Designing an antibody Fv against a bacterial DNA-binding protein

The target was a bacterial DNA-binding protein, or possibly one domain of it: MTKADVVNIIANATGLTKVETEAVVNGFISTIRDALKEGNGIEIRGFGTFKVREKRPRVARNPRTGEKVNIPNKFVPIFKPSKELKNLVDNQHKRL

The starting Fv, with its heavy chain (HC) and light chain (LC) each numbered sequentially, was: VH: QVQLQESGPGLVKPSQTLSLTCSFSGFSDPNSLYADGWIRQPSGKGLEWLAYINFLDRKRYNPSLKSRLTISKDTSKNQVSLKITSVTAADTAVYFCARTENFTLAYWGQGTLVTVSS VL: DIQMTQSTSSLSASVGDRVTITCRASQRIGIQLAWYQQKPGKAVKLLIYYVSYLYSGVPSRFSGSGSGTDYTLTISSLQQEDFATYFCQQDKNGISTFGQGTKLEIK

Predicted complex (target, then binder):
Amino acid sequence: MTKADVVNIIANATGLTKVETEAVVNGFISTIRDALKEGNGIEIRGFGTFKVREKRPRVARNPRTGEKVNIPNKFVPIFKPSKELKNLVDNQHKRL
Amino acid sequence: QVQLQESGPGLVKPSQTLSLTCSFSGFSDPNSLYADGWIRQPSGKGLEWLAYINFLDRKRYNPSLKSRLTISKDTSKNQVSLKITSVTAADTAVYFCARTENFTLAYWGQGTLVTVSS
Amino acid sequence: DIQMTQSTSSLSASVGDRVTITCRASQRIGIQLAWYQQKPGKAVKLLIYYVSYLYSGVPSRFSGSGSGTDYTLTISSLQQEDFATYFCQQDKNGISTFGQGTKLEIK
């Protein structure tokens, strides 16, 4: 399923035009992206939290040569699912 | 737990208005993007979609029947109604109500037979 | 108006067979394509939605595929309870149409 599919589904469900729906969907995505870029989080109650996590520097080895490589600090976007979302997924798959 | 129940007149005379009601119970998600619909099936024939009414009270009708159809809902009673004006023998069918999940008709009633006969 | 055509009105098969039912749209449709099962005197059951997504509680022997105008429902190993009539449905733009149905019968 693609973003275009999601836009079409929501447009159909709400009765909004595809153009209006795409603008809203893109606005939602851009708001999350911009918040994460600035180091801020977004909490969506009942769904989860988008936030930035720092990965600590570490030393690894090149798998081809075996040489040590220093891996610096890294900041990554993460999604932390809510308890409600986790339970919904787990319960639904256990019904079979 | 989830139930949909059609209620209708059984027999209607030609040129009269056919009125149907669907009662819903056991649905608990107040944030669902659901729509309720009516579908009919003449004896030995396929399924024909008639109308939708969505959670925002926006309505959609089968274009070939639009002038004769009215869908409405009563949220306080958890009921959706359909009226078909100026019925003929061609309107004889089993009438189903249904509710969407993921904008797909996931929940169906058992159907109620309506016969148009003079 | 988008017409959905199921070119085969009935199909005979035996338990254990692999069965494929086809549906063709009169124009390109998006992802809102569904398959339903109907048995006499029973409520209609949703099998597949969004072309290929298996609805909750539906056996995994059912699968859907297709894109553009051509769509299929496949039953990988037919069971006795699968003898029924199958309908495809499109719902592009909130105007819904069904295929004519394909009756699957015991051979």

None of these binders was made or tested, so every structure and binding effect is a prediction.

The first variant carried HC N54D + HC L56Q + LC Q32S + LC D91Q, and the modelled interface deteriorated. Neither it nor the starting design could be placed reliably on the target, so no contacts explained the difference. The starting design remained the parent sequence, the best so far and the basis for the next variant.

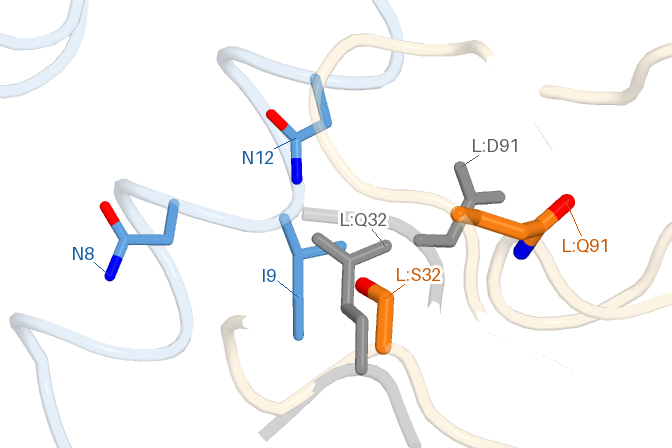
LC Q32S and LC D91Q are shown with old side chains in gray, new ones in orange, and target N8, I9 and N12 in blue. Only one of the repeated predictions is pictured each time, with dashes for its possible hydrogen bonds; the description keeps to bonds found in a majority of the models.

With HC N31Y + HC F103M + LC Y53W + LC K92Y, the modelled interface improved, and this variant became the parent sequence. The Fv now took up a defined position. HC Y31 lay against target I44 and hydrogen-bonded to the backbone of target R45, HC M103 rested on target A13, and LC W53 covered target M1. LC Y92 had no consistent partner. Aromatic rings and methionine suit such nonpolar surfaces, which may explain the gain, but no single mutation could be credited.

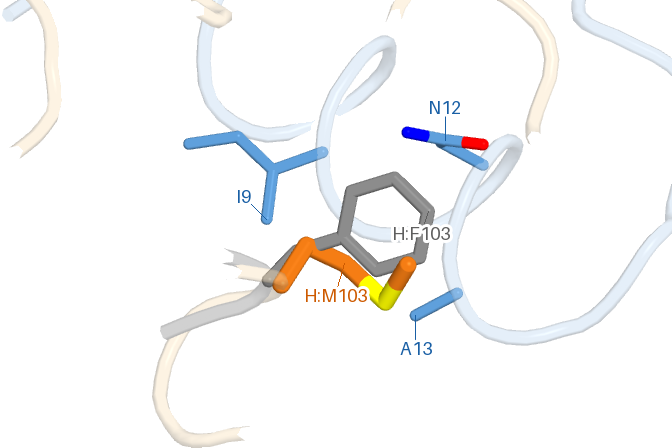
HC F103M is shown beside target I9, N12 and A13.

HC L33V + HC F55T + LC S56D + LC G94H made the modelled interface deteriorate, and the binding position became uncertain. In the parent sequence, HC L33 contacted target I10 and A13, HC F55 leaned on target T14, LC S56 hydrogen-bonded to target Q92, and the backbone of LC G94 bonded to target N12. The smaller valine and threonine may have left nonpolar surface uncovered.

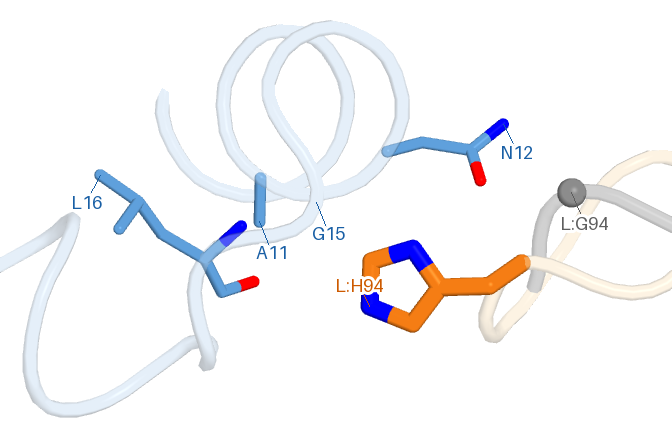
LC G94H appears with target A11, N12, G15 and L16.

LC I31V alone left the modelled interface essentially unchanged and was not kept. Valine in CDR-L1 met target D5 and I9 as isoleucine had, while HC M103 gained contact with target N12. The extra carbon of isoleucine seemed dispensable.

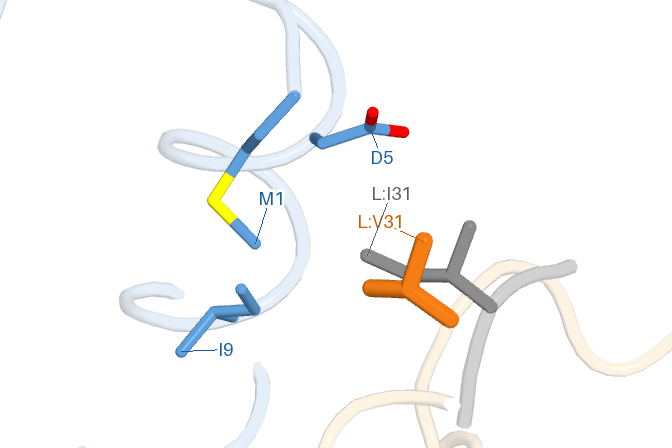
LC I31V is drawn with target M1, D5 and I9.

After HC D36E, the modelled interface improved, and the mutation joined the parent sequence. Neither acid at this CDR-H1 position touched the target consistently, so contacts did not explain the gain. An indirect effect of the longer side chain on the binding loops was one possibility.

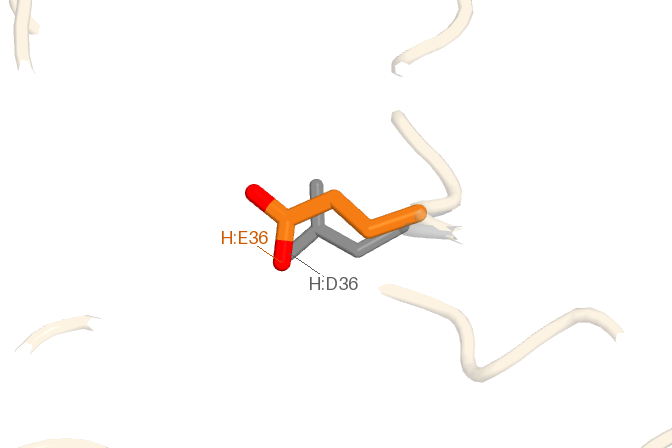
HC D36E is shown with no target residue near enough to draw.

The variant HC L33Y + HC R58Q + HC R60N + LC Y92W caused the modelled interface to deteriorate sharply, leaving no dependable binding position. In CDR-H2, HC R58 had hydrogen-bonded to the backbone of target T14, and HC R60 to the backbone and side chain of target N12. The shorter amides may not have reached these partners, and tyrosine may have crowded the site of HC L33. LC Y92 had only grazed target K18.

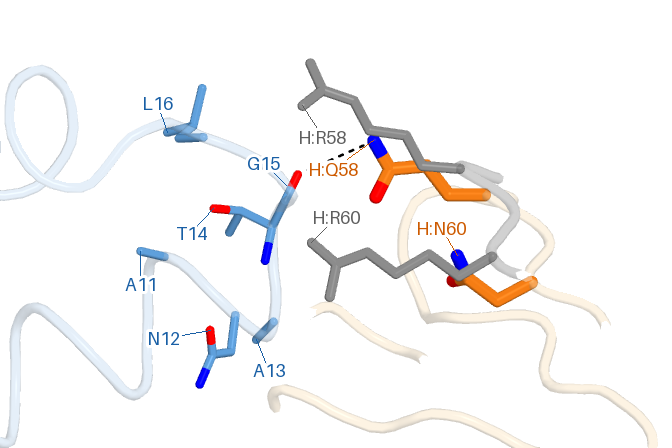
HC R58Q and HC R60N are shown along target residues A11 to L16.

Under HC F55M + LC G94P, the modelled interface held about level, and the parent sequence stayed. Methionine took over the contact with target T14, suggesting that an aromatic ring was unnecessary there. Proline lost the backbone hydrogen bond to target N12, while LC Q32 gained contact with that residue, perhaps in compensation.

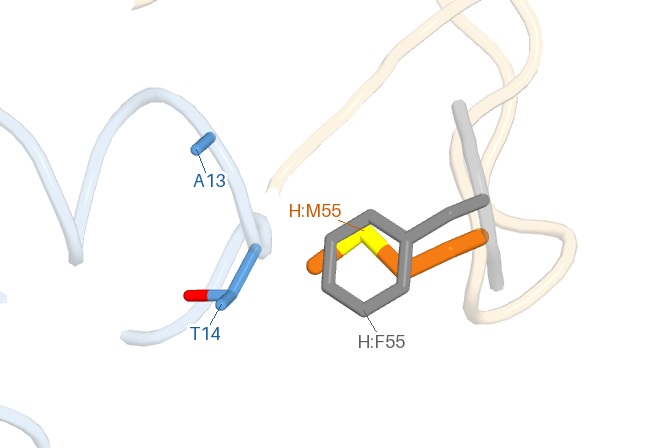
HC F55M appears beside target A13 and T14.

Next came HC Y31E + HC R58W + LC Y92W + LC G94L, with which the modelled interface deteriorated. HC E31 lost the tyrosine's contacts with target I44 and R45, and HC L33 came away from target I10. HC W58 and LC L94 traded hydrogen bonds for packing against target G15 and N12, respectively, and LC W92 reached target N8. The new packing apparently did not repay the losses.

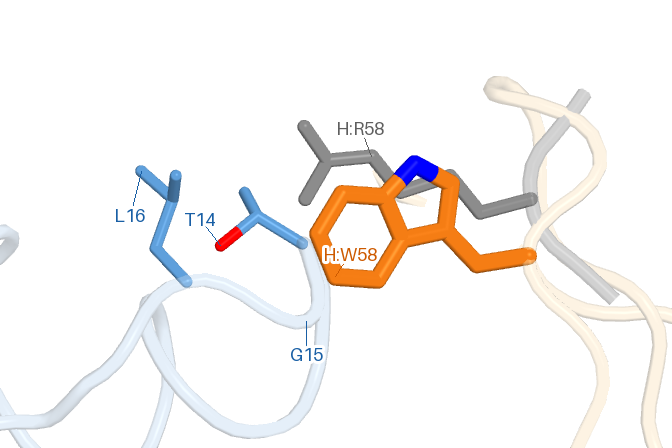
HC R58W is drawn with target T14, G15 and L16.

HC M103F + LC I31V + LC Y92E + LC N93D made little difference to the modelled interface and was set aside. HC F103 still lay on target I9 and A13, and LC V31 on target D5 and I9. Both new acids in CDR-L3 formed salt bridges with target K18, where their predecessors had only brushed the target, and LC Q32 gained contact with target I9. Salt bridges often barely repay the cost of removing water from their charges, which may have applied here.

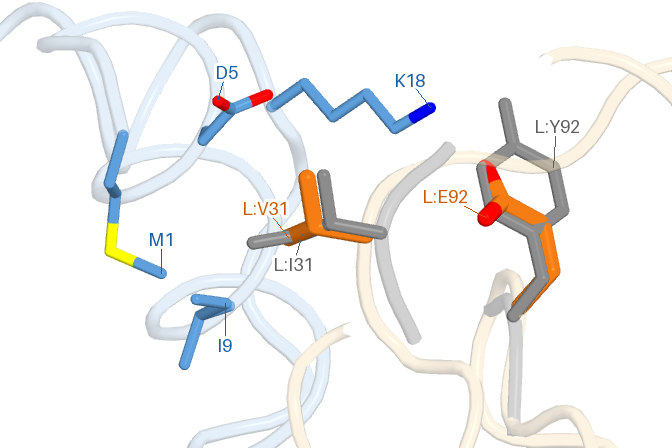
LC I31V and LC Y92E are shown with target M1, D5, I9 and K18.

With HC L33K + HC L56F + LC I31L + LC S56D, the modelled interface deteriorated greatly, and the Fv could no longer be placed with confidence. Lysine put a charge where leucine had met the nonpolar target I10 and A13, a plausible penalty. The bond from LC S56 to target Q92 and the fit of LC I31 against target D5 and I9 may also have suffered. HC L56 had scarcely reached target T14.

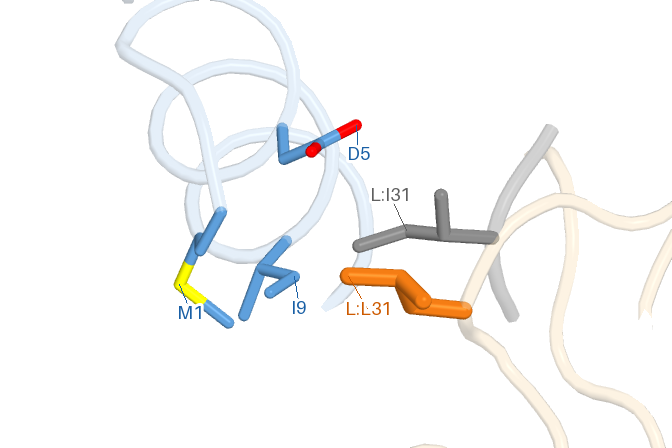
LC I31L appears with target M1, D5 and I9.

HC N54M + HC R58M + HC M103L + LC Q32N brought a large deterioration in the modelled interface, with no settled binding position. HC N54 and HC R58 had hydrogen-bonded to the backbone of target A13 and T14, respectively, a role that a methionine side chain is ill suited to fill. That was a likely cause, although branched leucine might also have fitted target I9 and A13 less well than HC M103 did.

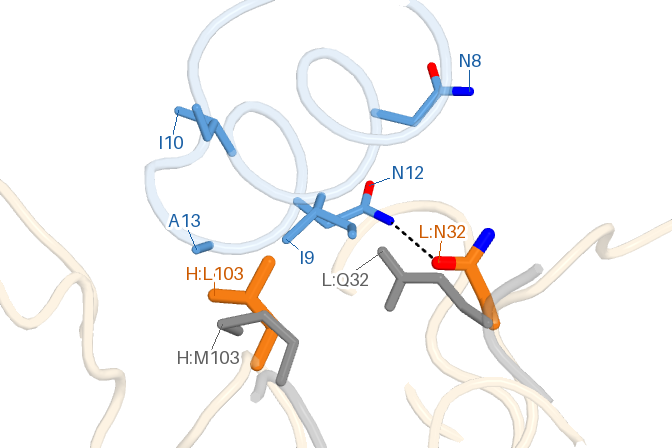
HC M103L and LC Q32N are drawn among target N8, I9, I10, N12 and A13.

When HC L33R + HC N54D + HC R60T + LC S56N was tried, the modelled interface deteriorated severely and the placement became unreliable. Arginine brought charge to the nonpolar site at target I10 and A13. Aspartate, unlike asparagine, has no side-chain hydrogen to donate to a backbone carbonyl, so it probably could not keep the bond to target A13. The other mutations replaced hydrogen-bond partners of target N12 and Q92.

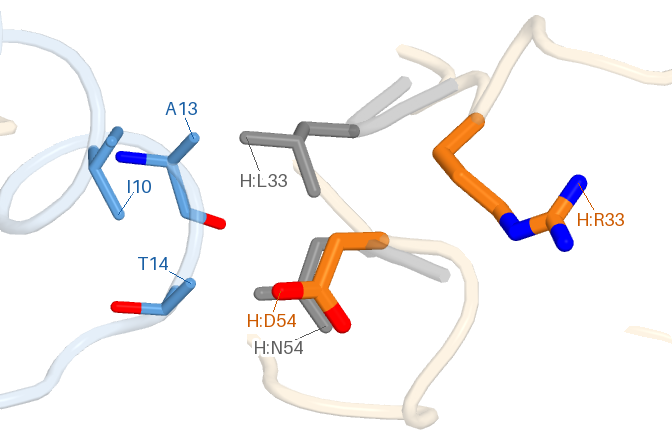
HC L33R and HC N54D are shown near target I10, A13 and T14, with the variant laid onto the parent sequence's pose.

For HC R60I + LC I31L + LC Y50P + LC S56G, the modelled interface deteriorated, and no clear binding position emerged. LC Y50 in CDR-L2 had covered target M1 and I9, and proline both removed that aromatic surface and may have bent the loop. Isoleucine and glycine also lacked the polar side chains of HC R60 and LC S56, which had bonded to target N12 and Q92.

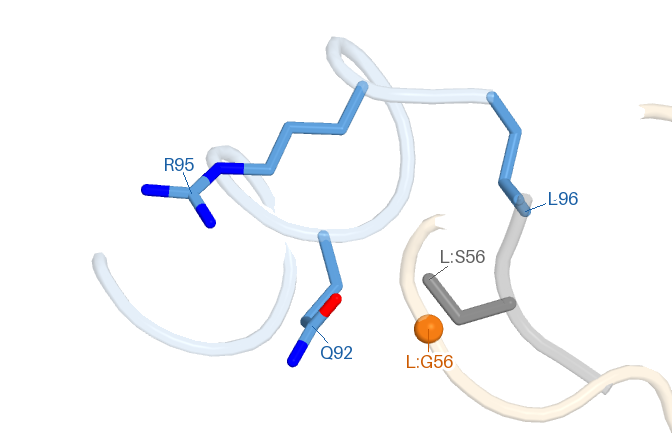
LC S56G appears beside target Q92, R95 and L96.

HC Y31K + HC F55W + LC Q32S + LC Y50N led to a steep deterioration of the modelled interface and an uncertain placement. The variant gave up the tyrosine at target I44 and R45 as well as the one at target M1 and I9. Lysine and asparagine were probably poor substitutes on those largely nonpolar surfaces, and tryptophan may have been too bulky beside target T14.

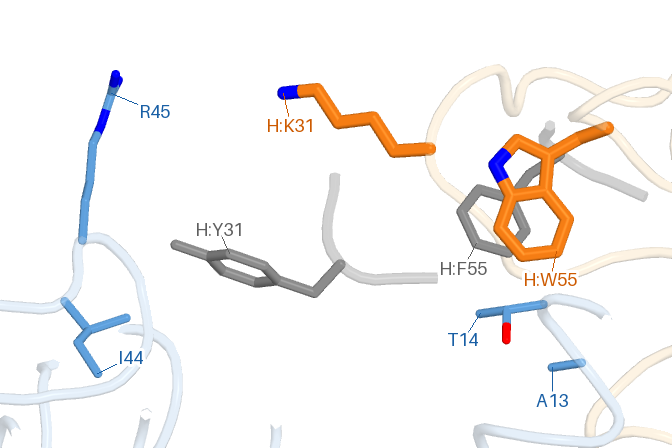
HC F55W and HC Y31K are drawn with target A13, T14, I44 and R45.

In the variant HC N54D + HC L56F + LC Y92N + LC N93H, the modelled interface deteriorated greatly, and the Fv lost its defined position. HC L56, LC Y92 and LC N93 had made only glancing contacts, whereas HC N54 had bonded to the backbone of target A13. This pointed to the loss of the asparagine, without isolating it.

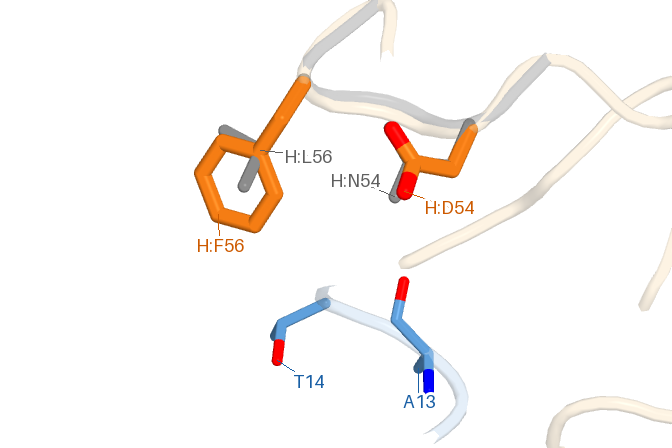
HC L56F and HC N54D are shown near target A13 and T14, with the variant superimposed on the parent sequence's pose.

With HC N102L + HC A106K, the modelled interface improved, and both CDR-H3 mutations entered the parent sequence. Leucine settled against target I9, whereas asparagine had lacked a stable partner. HC position 106 made no lasting contact before or after. Elsewhere, HC R60 and HC M103 gained packing against target N12, and LC I31 against target M1. Covering the hydrophobic target I9 was the most visible explanation, though the lysine may have helped indirectly.

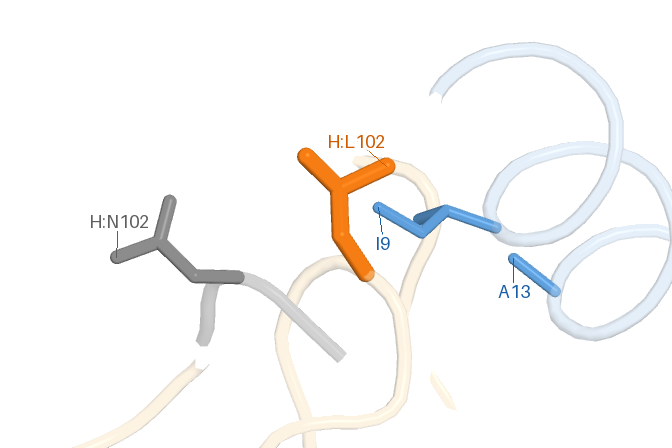
HC N102L appears with target I9 and A13.

LC I31V + LC D91S + LC I95L + LC S96Y improved the modelled interface and was carried forward. LC V31 kept contact with target D5 but not M1, LC S91 retained the backbone hydrogen bond to target N12, and LC positions 95 and 96 still had no steady partner. LC Y92 now lay against target N8 and bonded to it through its own backbone, and the contact of HC Y31 with target I44, seen in earlier designs, returned. HC R60 lost its packing against target N12 and its bond to that residue's backbone. Since the mutated residues gained no contacts themselves, a reshaping of CDR-L3 was a plausible cause.

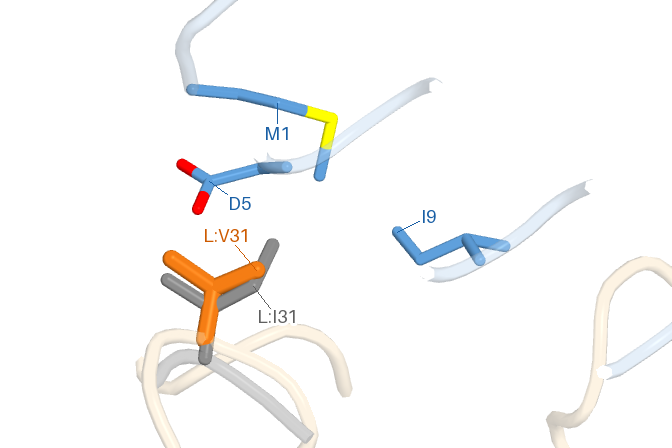
LC I31V is shown next to target M1, D5 and I9.

That variant was the best overall, with a confidently modelled interface that was greatly improved over the start: VH: QVQLQESGPGLVKPSQTLSLTCSFSGFSDPYSLYAEGWIRQPSGKGLEWLAYINFLDRKRYNPSLKSRLTISKDTSKNQVSLKITSVTAADTAVYFCARTELMTLKYWGQGTLVTVSS VL: DIQMTQSTSSLSASVGDRVTITCRASQRIGVQLAWYQQKPGKAVKLLIYYVSWLYSGVPSRFSGSGSGTDYTLTISSLQQEDFATYFCQQSYNGLYTFGQGTKLEIK

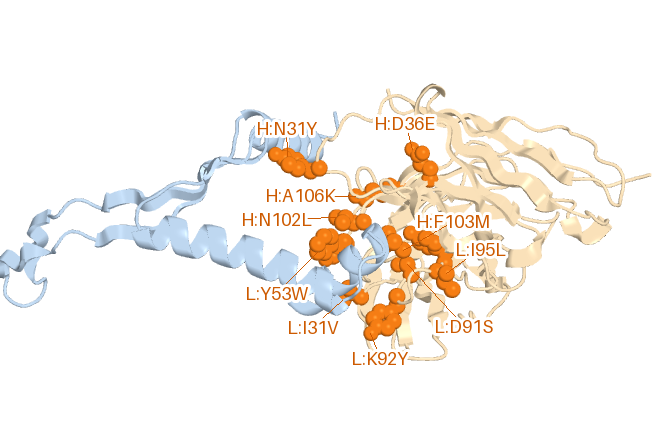
The whole final complex is shown with the target in pale blue, the binder in pale orange, and side chains that differ from the start as orange spheres.

The predictions favored a binder that covered the nonpolar surface in and around the target's N-terminal helix. Aliphatic side chains served at HC L33 against target I10 and at HC L102 against target I9. Aromatic ones served at LC Y50 and LC W53 around target M1, and at HC Y31 against the strand residue I44 of the target. Phenylalanine or methionine appeared acceptable at HC positions 55 and 103, facing target T14 and A13, as did isoleucine or valine at LC position 31.

Around this packing, the predictions favored hydrogen bonds: from HC N54 and HC R58 to the target backbone between A13 and G15, from LC Q32 to target N8, from LC S56 to target Q92, and from the backbone of LC S91 and LC Y92 to the target's N8 and N12 region. They also preferred glutamate to aspartate at HC position 36, while the variant with salt bridges to target K18 showed no net gain. They argued against charge at HC position 33, against losing the hydrogen-bond donors of CDR-H2 or LC S56, and against replacing HC Y31 or LC Y50, although each of these warnings rested on variants with several mutations.